# Editing a minibinder against MgrA

The target was the HTH-type transcriptional regulator MgrA from Cytophagales.

Target sequence: MSTLKILVNIRKIVRSLNLESKSIQKDFGLSMTQLLSLNHLLQCEHYQSTHRHLMELLSLNSSTVTGIINRLEKKSLVARLPKSGDKRITYVVLTAKGMKLLEDAPNVLHDRLAKKLGSLSEKEQREVNSSLEIIVSAMEIKEIEASPLLIAGEPLED

Starting binder sequence: SEREEIIRILKEIIPDLEDFIKFLKAEADDDDDDDDDNEELKEQIRVLEELRSSFISLLRRYENQ

Structure prediction before any mutation:
């Protein structure tokens, strides 16, 4: 596959994410991550999950997930449950308003992608991931090469 | 030539990233006075700005060939 074909595909991915994010904001006043969080809760038993599970699902740190929950709660789309049992655990539940919003939501790009990737064999999934790792690694290498340390004559990190 | 086509697509990717970054920054500004902070948007913006910088460096390399 030529370099040009790879770059065209990267542009398609960037444009798709941009357009989907804009559509979600226009139609629902939400970020893509916020909508993904709501969809996760809809699929959970009793429409509830934990702060920790959202951190794992989204690959985000604690303060970022707290911010997401705060913004969704401000919009009355989720609620924090009163603490009981283990008070270190924060439970979050989807509200009736949140469930109604999701009924009107378009098919989110991430859900479509997850469904299609889930239909692939494990071998096929590994091949897709390996290709993405190559692209990600190439981007990180180029950022390191543009480091001011190289221009200033300082030793490379390692 | 393939080089010229690569330069053209890079010159298209960069503004597409800038438009996406501008959108996310505008979304962040709607809530920038709250205590709950929009760290998710700030992280997305940071990643996209790094990606934009990488494509600018790549464009310069192809233009200088």
């Amino acid at each position: 596959m030529s370099t040009l074909k790879i770059l065209v595909n990267i542009r398609k991915i960037v444009r798709s994410l941009n357009l989907e994010s804009k559509s979600i904001q226009k139609d629902f006043g939400l970020s893509m991550t916020q909508l993904l969080s709501l969809n996760h809760l809809l699929q959970c038993e009793h429409y509830q999950s934990t702060h920790r599970h959202l951190m794992e699902l989204l690959s985000l740190n604690s303060s970022t997930v707290t911010g997401i929950i705060n913004r969704l709660e401000k919009k009355s789309l989720v609620a924090r449950l009163p603490k009981s049992g283990d008070k270190r655990i924060t439970y979050v539940v989807l509200t009736a308003k949140g469930m109604k919003l999701l009924e009107d939501a378009p098919n989110v790009l991430h859900d479509r992608l997850a469904k299609k990737l889930g239909s692939l064999s494990e071998k096929e999934q590994r091949e897709v991931n390996s290709s993405l790792e190559i692209i990600v690694s190439a981007m990180e290498i180029k950022e390191i090469e543009a480091s001011p340390l190289l221009i200033a004559g300082e030793p490379l990190e390692d | 030539s393939e080089r010229e086509e690569i330069i053209r697509i890079l010159k298209e990717i960069i503004p597409d990233l800038e438009d996406f970054i501008k959108f996310l920054k505008a979304e962040a500004d709607d809530d920038d006075d709250d205590d709950d902070d929009n760290e998710e948007l700030k992280e997305q913006i940071r990643v996209l700005e790094e990606l934009r910088s990488s494509f600018i460096s790549l464009l310069r390399r192809y233009e200088n060939q």

All structures here were computed, and every statement about binding comes from a prediction for the interface, not from a measurement.

## Trial 1: L17S/E39H

The starting binder served as the first template. In its first helix, Leu17 packed on target Val14, while Glu39, in its second, only grazed target Thr64. With L17S/E39H, predicted affinity was lower, and the template was kept. His39 settled against Thr64, but Ser17 hardly reached Val14. Replacing leucine with a small polar residue probably left that hydrophobic spot poorly covered, though the histidine may also have contributed.

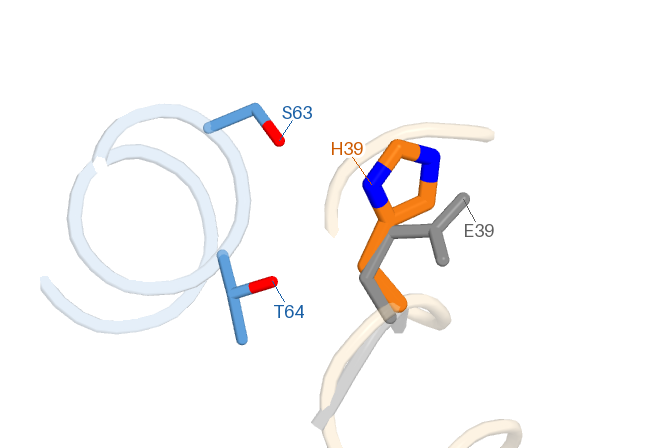
Binder edit E39H beside target Ser63 and Thr64, with the old side chain in gray, the new one in orange and target residues in blue. The close-ups each come from a single predicted structure, whose polar contacts are dashed; the text goes by what most predictions agree on, which may be fewer bonds.

## Trial 2: D16I/L17F/D31E

Binder Asp16 formed salt bridges with target Arg11 and Arg15, Leu17 rested on target Val14, and Asp31, in the loop, paired with target Arg71. Together the edits were predicted to be very harmful. No reliable complex emerged, so the new contacts were unknown. Isoleucine cannot pair with arginine, and phenylalanine may have been too bulky at position 17, but neither cause was isolated.

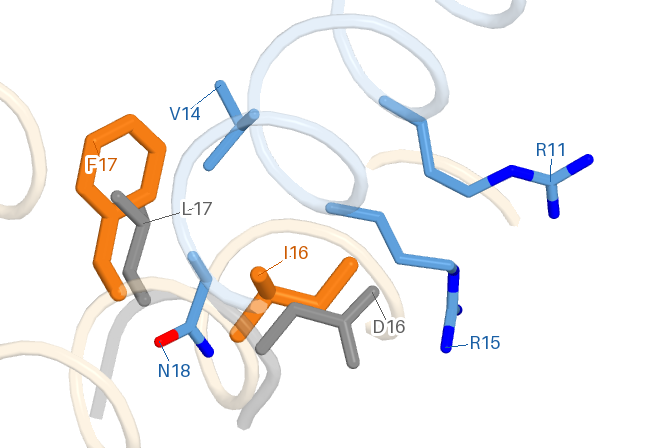
Binder edits D16I and L17F with target Arg11, Val14, Arg15 and Asn18.

## Trial 3: I13E/F20N

Both edits replaced hydrophobic residues in the binder's first helix: Ile13 lay against target Leu7 and Arg11, and Phe20 against target Leu17, Asn18 and Ser21. Predicted affinity was far lower, and the binder could not be placed with confidence. Polar groups are costly to bury, so the pair plausibly spoiled the nonpolar face that this helix presented to the target.

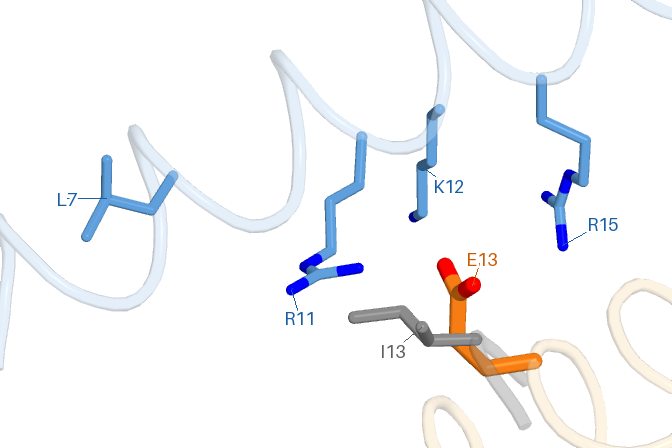
Binder edit I13E with target Leu7, Arg11, Lys12 and Arg15.

## Trial 4: D16E/E40D/E43L

In the template, Asp16 paired with target Arg11 and Arg15. Glu40 hydrogen-bonded to target Ser31 and packed on Thr33 and Ile68, while Glu43 had no lasting partner. Predicted affinity was higher, and this design became the template.

Glu16 gave up Arg11 but kept Arg15, and its longer side chain reached target Val14 and hydrogen-bonded to Asn18. Asp40 stayed on Ile68 and formed a salt bridge with target Arg71. Leu43 only brushed target Glu145, and binder Asp37 gained a hydrogen bond to target Asn70. Adjusting the reach of the acids may have improved their fit, although the three edits shared the credit.

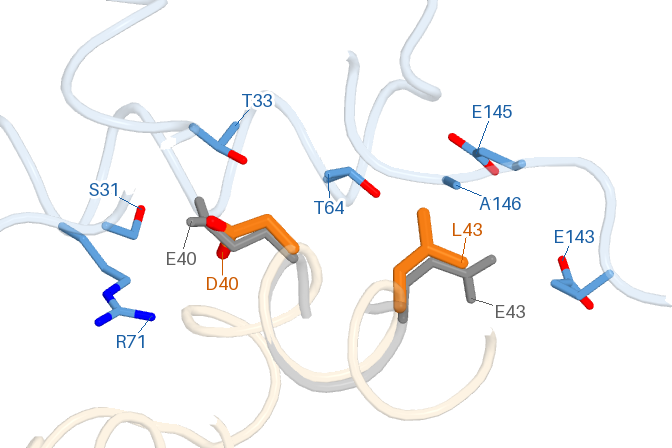
Binder edits E40D and E43L among target Ser31, Thr33, Thr64, Arg71, Glu143, Glu145 and Ala146.

## Trial 5: E39N/R46Y

Binder Glu39 skimmed target Ser63 and Thr64, and Arg46 skimmed target Glu143. This pair was predicted to be strongly harmful and was dropped. Asn39 hydrogen-bonded to Ser63 and packed on Thr64, Tyr46 found no stable partner, and binder Asp37 stopped packing on target Asn70. These modest shifts did not explain so large a drop.

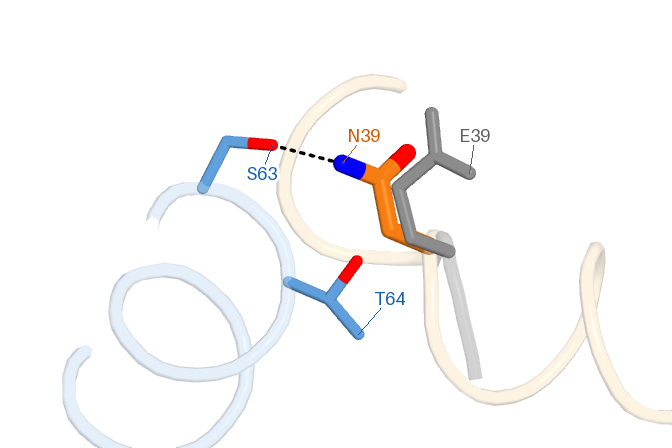
Binder edit E39N next to target Ser63 and Thr64.

## Trial 6: I9V/E50Q

Binder Ile9 packed on target Leu4, Leu7, Val8 and Arg11, and Glu50 hydrogen-bonded to the backbone of target Lys142. The result was higher predicted affinity, so both edits joined the template. The smaller Val9 held only Leu7 and Val8, while Gln50 kept the backbone bond. The contacts showed no clear source for the gain. Possibly a neutral amide suited a stretch of target that includes Glu140 and Glu143 better than another acid did.

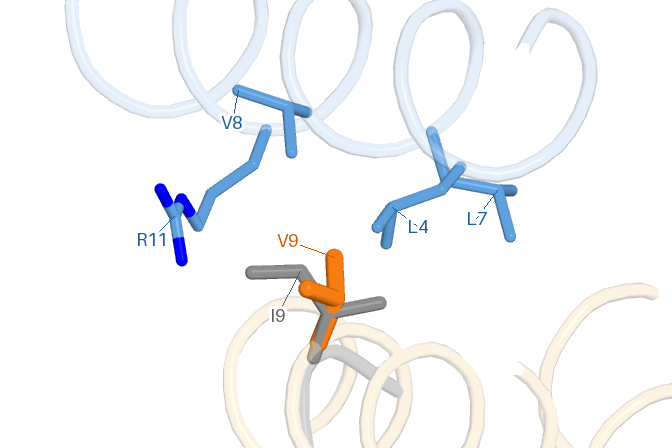
Binder edit I9V with target Leu4, Leu7, Val8 and Arg11.

## Trial 7: F23Y/D32Y

The ring of binder Phe23 lay on target Ser21, Lys22 and Gln25, while Asp32, in the loop, barely met target Lys74. Predicted affinity was much lower with the two tyrosines. Tyr23 kept Lys22 and Gln25 but left Ser21, and Tyr32 made no lasting contact. The hydroxyl at position 23 may have been hard to accommodate, or the loop may have missed its acid.

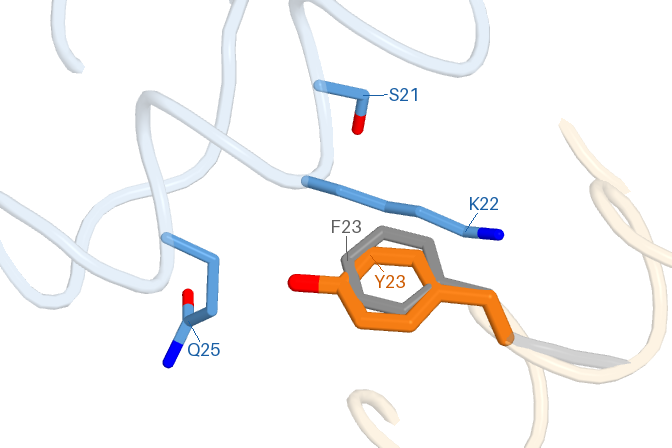
Binder edit F23Y against target Ser21, Lys22 and Gln25.

## Trial 8: D37I/V47T

Asp37, in the binder's loop, packed on target Gly67, Asn70 and Arg71, with a hydrogen bond to Asn70 and a salt bridge to Lys74. Binder Val47 touched target Ile144. The edits were predicted to be harmless but brought no gain, so the template stood. Ile37 only grazed Arg71, and Thr47 lost steady contact. However, binder Asp36 and Asn38 picked up Arg71, which suggested that neighbours in this loop could compensate for one another.

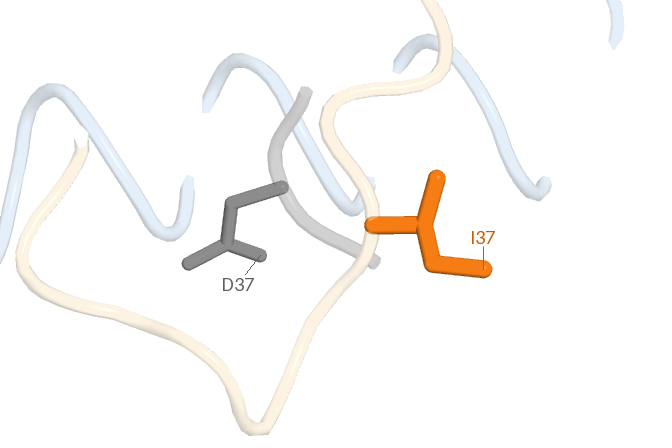
Binder edit D37I, with the old binder laid onto the new pose and no target residue near enough to draw.

## Trial 9: E2Y/F20Y/L41I

Binder Glu2 had no steady contact, Phe20 packed on target Leu17, Asn18 and Ser21, and Leu41 brushed target Ser31 and Arg71. Predicted affinity was about the same, and the edits were not adopted. Tyr20 preserved the ring's packing and added a hydrogen bond to Ser21. Tyr2 packed on target Leu4 and bonded to its backbone, while Ile41 stayed marginal. The added bonds may merely have replaced bonds to water.

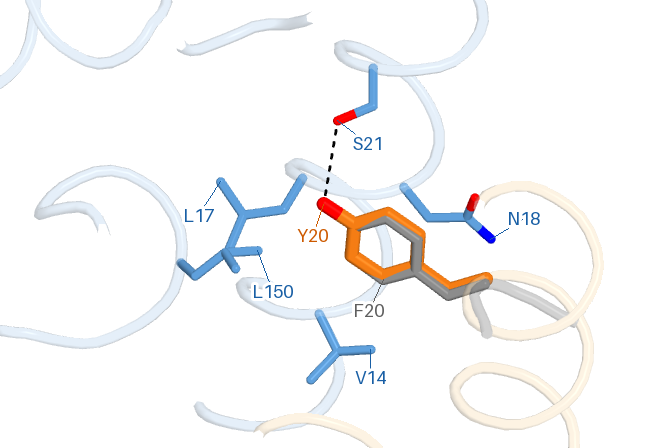
Binder edit F20Y with target Val14, Leu17, Asn18, Ser21 and Leu150.

## Trial 10: D36K/L51M

Asp36, in the binder's loop, scarcely touched target Gly67, and Leu51, in the second helix, packed on target Met139. The pair was predicted to be helpful and was carried into the template. Met51 spanned Met139 and Ile141, and binder Val47 also came to rest on Ile141. Flexible methionine plausibly fitted this hydrophobic patch better. Lys36 had no steady target contact, although reversing a charge in the very acidic loop could have helped indirectly.

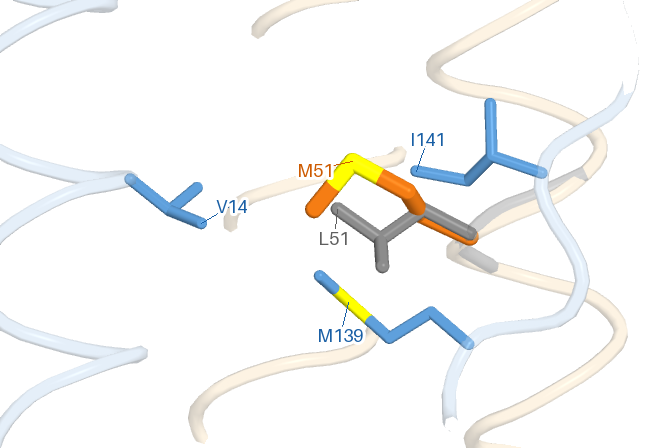
Binder edit L51M with target Val14, Met139 and Ile141.

## Trial 11: D29A/E39A

Binder Asp29 made no lasting contact, and Glu39 packed on target Thr64. Trimming both to alanine left predicted affinity essentially unchanged, and the template was retained. Ala29 stayed clear of the target, and Ala39 still touched Thr64. A hydrogen bond to target Thr33 passed from binder Asp40 to Gln44. Neither of the removed acids appeared to be needed.

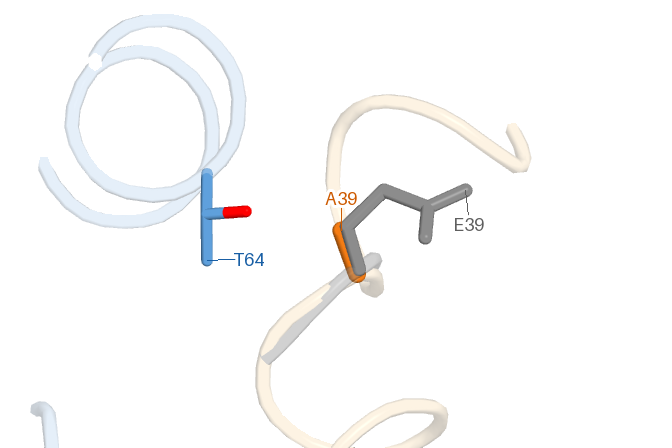
Binder edit E39A beside target Thr64.

## Trial 12: N38Y/D40W

Binder Asn38 grazed target Arg71. Asp40 formed a salt bridge with that arginine, hydrogen-bonded to target Ser31 and Thr33, and packed on Ile68. With the aromatic replacements, predicted affinity was lower. Tyr38 packed on Arg71, while Trp40 kept a bond to Thr33 and lay against target Leu60 and Thr64. The salt bridge and the Ser31 bond were gone, and binder Asp37 let go of target Asn70. Bulk seemed a poor substitute for this polar network.

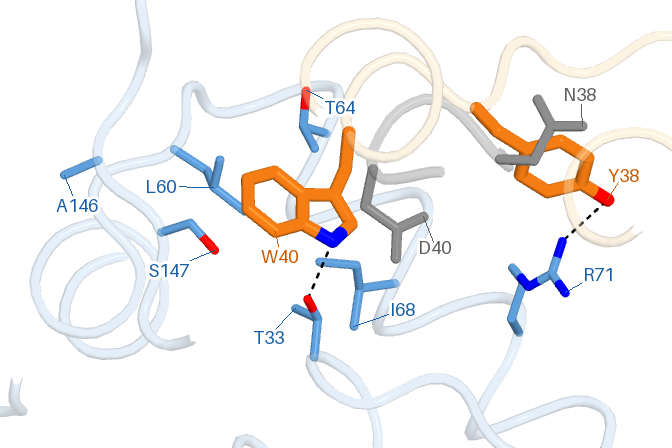
Binder edits D40W and N38Y among target Thr33, Leu60, Thr64, Ile68, Arg71, Ala146 and Ser147.

## Trial 13: L10E/F20M/L43F

In the template, Leu10 packed on target Leu7, Phe20 covered target Leu17, Asn18 and Ser21, and Leu43 just reached target Leu60. The combination was predicted to be severely harmful. Glu10 still faced Leu7, putting a charge against a nonpolar side chain. Met20 lost Ser21, as did binder Phe23. Phe43 gained packing on target Leu60, Thr64 and Glu145, but any benefit was probably outweighed by the poorer fit of the first helix.

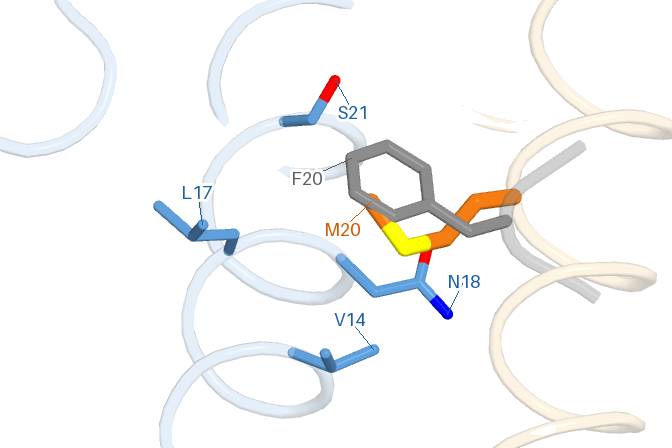
Binder edit F20M with target Val14, Leu17, Asn18 and Ser21.

## Trial 14: D19E/R46K/Q50N

Binder Asp19 hydrogen-bonded to target Asn18 and paired with Lys22. Arg46 packed on target Ile144, and Gln50 lay on target Ile141 and Lys142, bonding to the latter's backbone. Predicted affinity came out lower for these three conservative swaps. Glu19 kept only the salt bridge, Lys46 and Asn50 lost steady contact, and binder Val47 and Met51 slipped off Ile141. Side-chain reach evidently mattered even where charge and polarity were preserved.

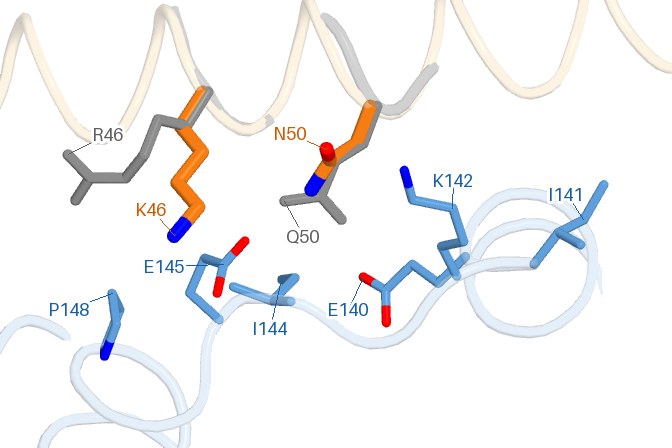
Binder edits Q50N and R46K with target Glu140, Ile141, Lys142, Ile144, Glu145 and Pro148.

## Trial 15: D19Y/Y62M

Binder Asp19 linked target Asn18 and Lys22, while Tyr62 barely reached target Thr3. Predicted affinity was far lower after the edits. Tyr19 only brushed Asn18, and Met62 had no stable partner. Farther away, binder Asp40 lost its bonds to target Thr33 and Arg71. Removing the acid opposite Lys22 was a likely cause, though Tyr62 might also have supported the binder's own fold.

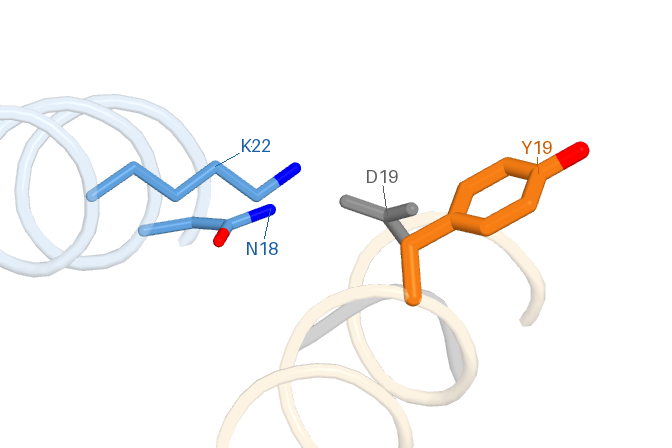
Binder edit D19Y facing target Asn18 and Lys22.

## Trial 16: L10Y/F20Q/S54M

Binder Leu10 sat on target Leu7, and Phe20 on target Leu17, Asn18 and Ser21. Ser54 packed on target Met139 and hydrogen-bonded to its backbone. The set was predicted to be very harmful, and no trustworthy binding arrangement was found. The larger residues at positions 10 and 54 may have crowded the interface. As in trials 3 and 13, losing the ring at position 20 accompanied a large drop, again alongside other edits.

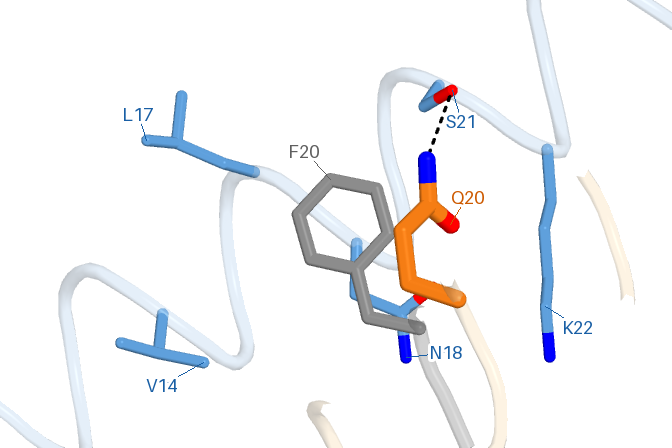
Binder edit F20Q with target Val14, Leu17, Asn18, Ser21 and Lys22.

## Trial 17: F23Y/E27Y

Binder Phe23 rested on target Ser21, Lys22 and Gln25, and Glu27 also touched Gln25. Much lower predicted affinity followed. Tyr23 kept the packing and bonded to the backbone of Ser21, while Tyr27 extended to target Leu30 and Ser31 and bonded to the backbones of Gly29 and Ser31. Meanwhile binder Asp37 stopped packing on target Gly67, Asn70 and Arg71. The local gains may have come at the cost of the fit elsewhere.

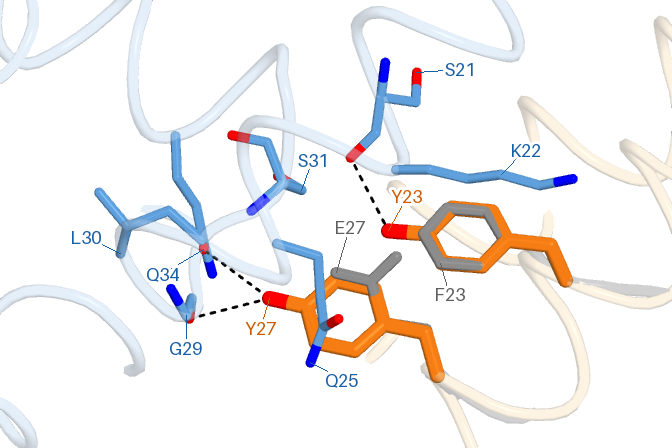
Binder edits E27Y and F23Y with target Ser21, Lys22, Gln25, Gly29, Leu30, Ser31 and Gln34.

## Trial 18: E5D/F23Y/Q50R

Binder Glu5 touched target Leu4, Phe23 covered target Ser21, Lys22 and Gln25, and Gln50 held target Ile141 and Lys142. These edits were predicted to be strongly harmful. Asp5 kept Leu4, and Tyr23 again added a bond to the Ser21 backbone. Arg50 traded Lys142 for the backbone of target Glu140 and packed on Ile141 and Ile144, which binder Arg46 released. Binder Asp40 lost target Thr33 and Arg71. F23Y, shared with trials 7 and 17, was the common suspect, but had not been tested alone.

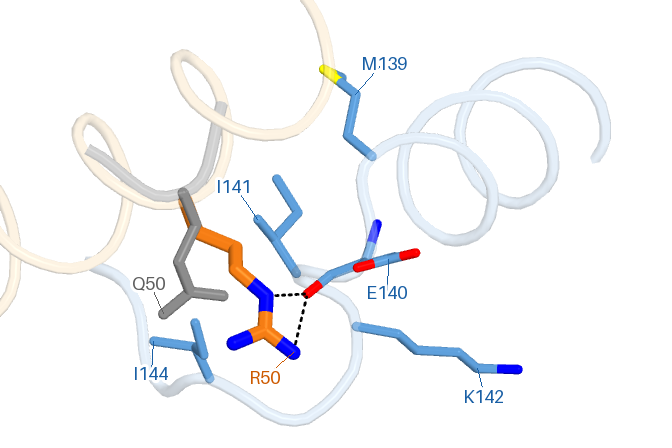
Binder edit Q50R with target Met139, Glu140, Ile141, Lys142 and Ile144.

## Trial 19: E39P/F55W

Binder Glu39 lay on target Thr64, and Phe55 fitted against target Leu7, Ile10 and Met139. Predicted affinity was far lower. Pro39 shifted to target Gly67, and Trp55 lost Leu7. In the first helix, binder Val9 also left Leu7, and Glu16 gained a salt bridge to target Arg11 but stopped packing on Val14 and Arg15. The larger ring may have pushed that helix aside, or proline may have constrained the start of the second.

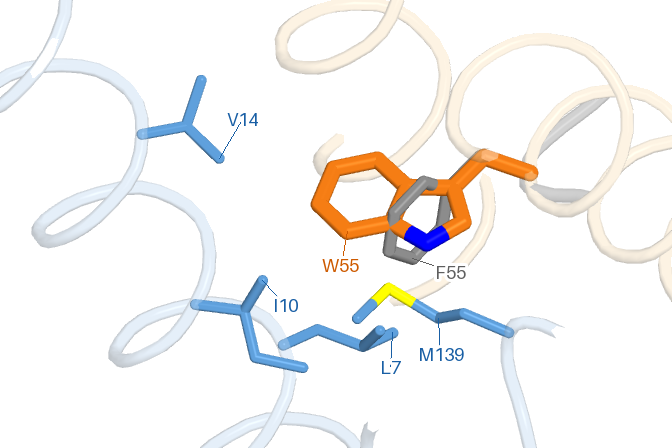
Binder edit F55W against target Leu7, Ile10, Val14 and Met139.

## The resulting design

The best design was the template from trial 10, carrying I9V/D16E/D36K/E40D/E43L/E50Q/L51M. Its predicted affinity was far higher than that of the starting binder, and its interface was modelled with confidence.

Final binder sequence: SEREEIIRVLKEIIPELEDFIKFLKAEADDDDDDDKDNEDLKLQIRVLEQMRSSFISLLRRYENQ

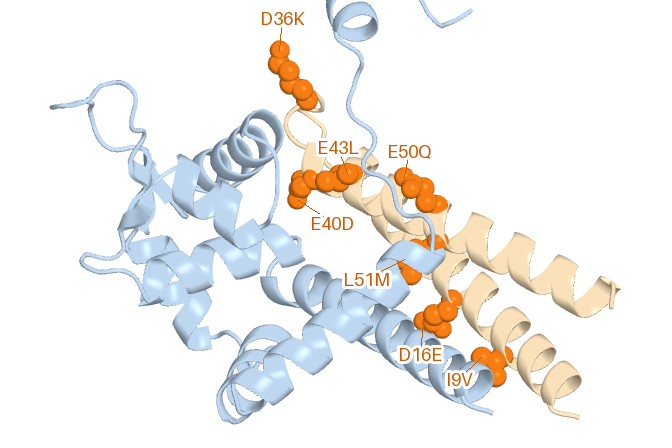
The whole final complex, with the target in pale blue, the binder in pale orange and side chains that differ from the start as orange spheres.

## What MgrA wants from a binder

Edits were always tested in groups, so single-position preferences remain inferences. The predictions favored a nonpolar face, formed by binder Ile6, Val9, Leu10, Ile13 and Leu17, along target Leu4, Leu7, Val8 and Val14. Beyond it they favored an aromatic ring at binder position 20, either phenylalanine or tyrosine, and phenylalanine at 23. Alongside, binder Glu12, Glu16 and Asp19 supplied acids for target Arg11, Arg15 and Lys22.

On the binder's second helix, the predictions favored a short acid at position 40, among target Ser31, Thr33 and Arg71. Binder Arg46, Gln50, Met51 and Ser54 held the target's Met139 to Ile144 stretch through packing and backbone hydrogen bonds, and Phe55 joined target Leu7, Ile10 and Met139. Binder positions 29, 37 and 47 tolerated the changes tried, and 39 accepted alanine.

The predictions argued against polar residues on the nonpolar face, loss of the ring at 20 or the acids at 16 and 19, tyrosine at 23, asparagine or arginine at 50, and tryptophan at 40 or 55. Extra contacts alone did not raise predicted affinity; the favored designs mostly adjusted side-chain length and shape while keeping the existing fit.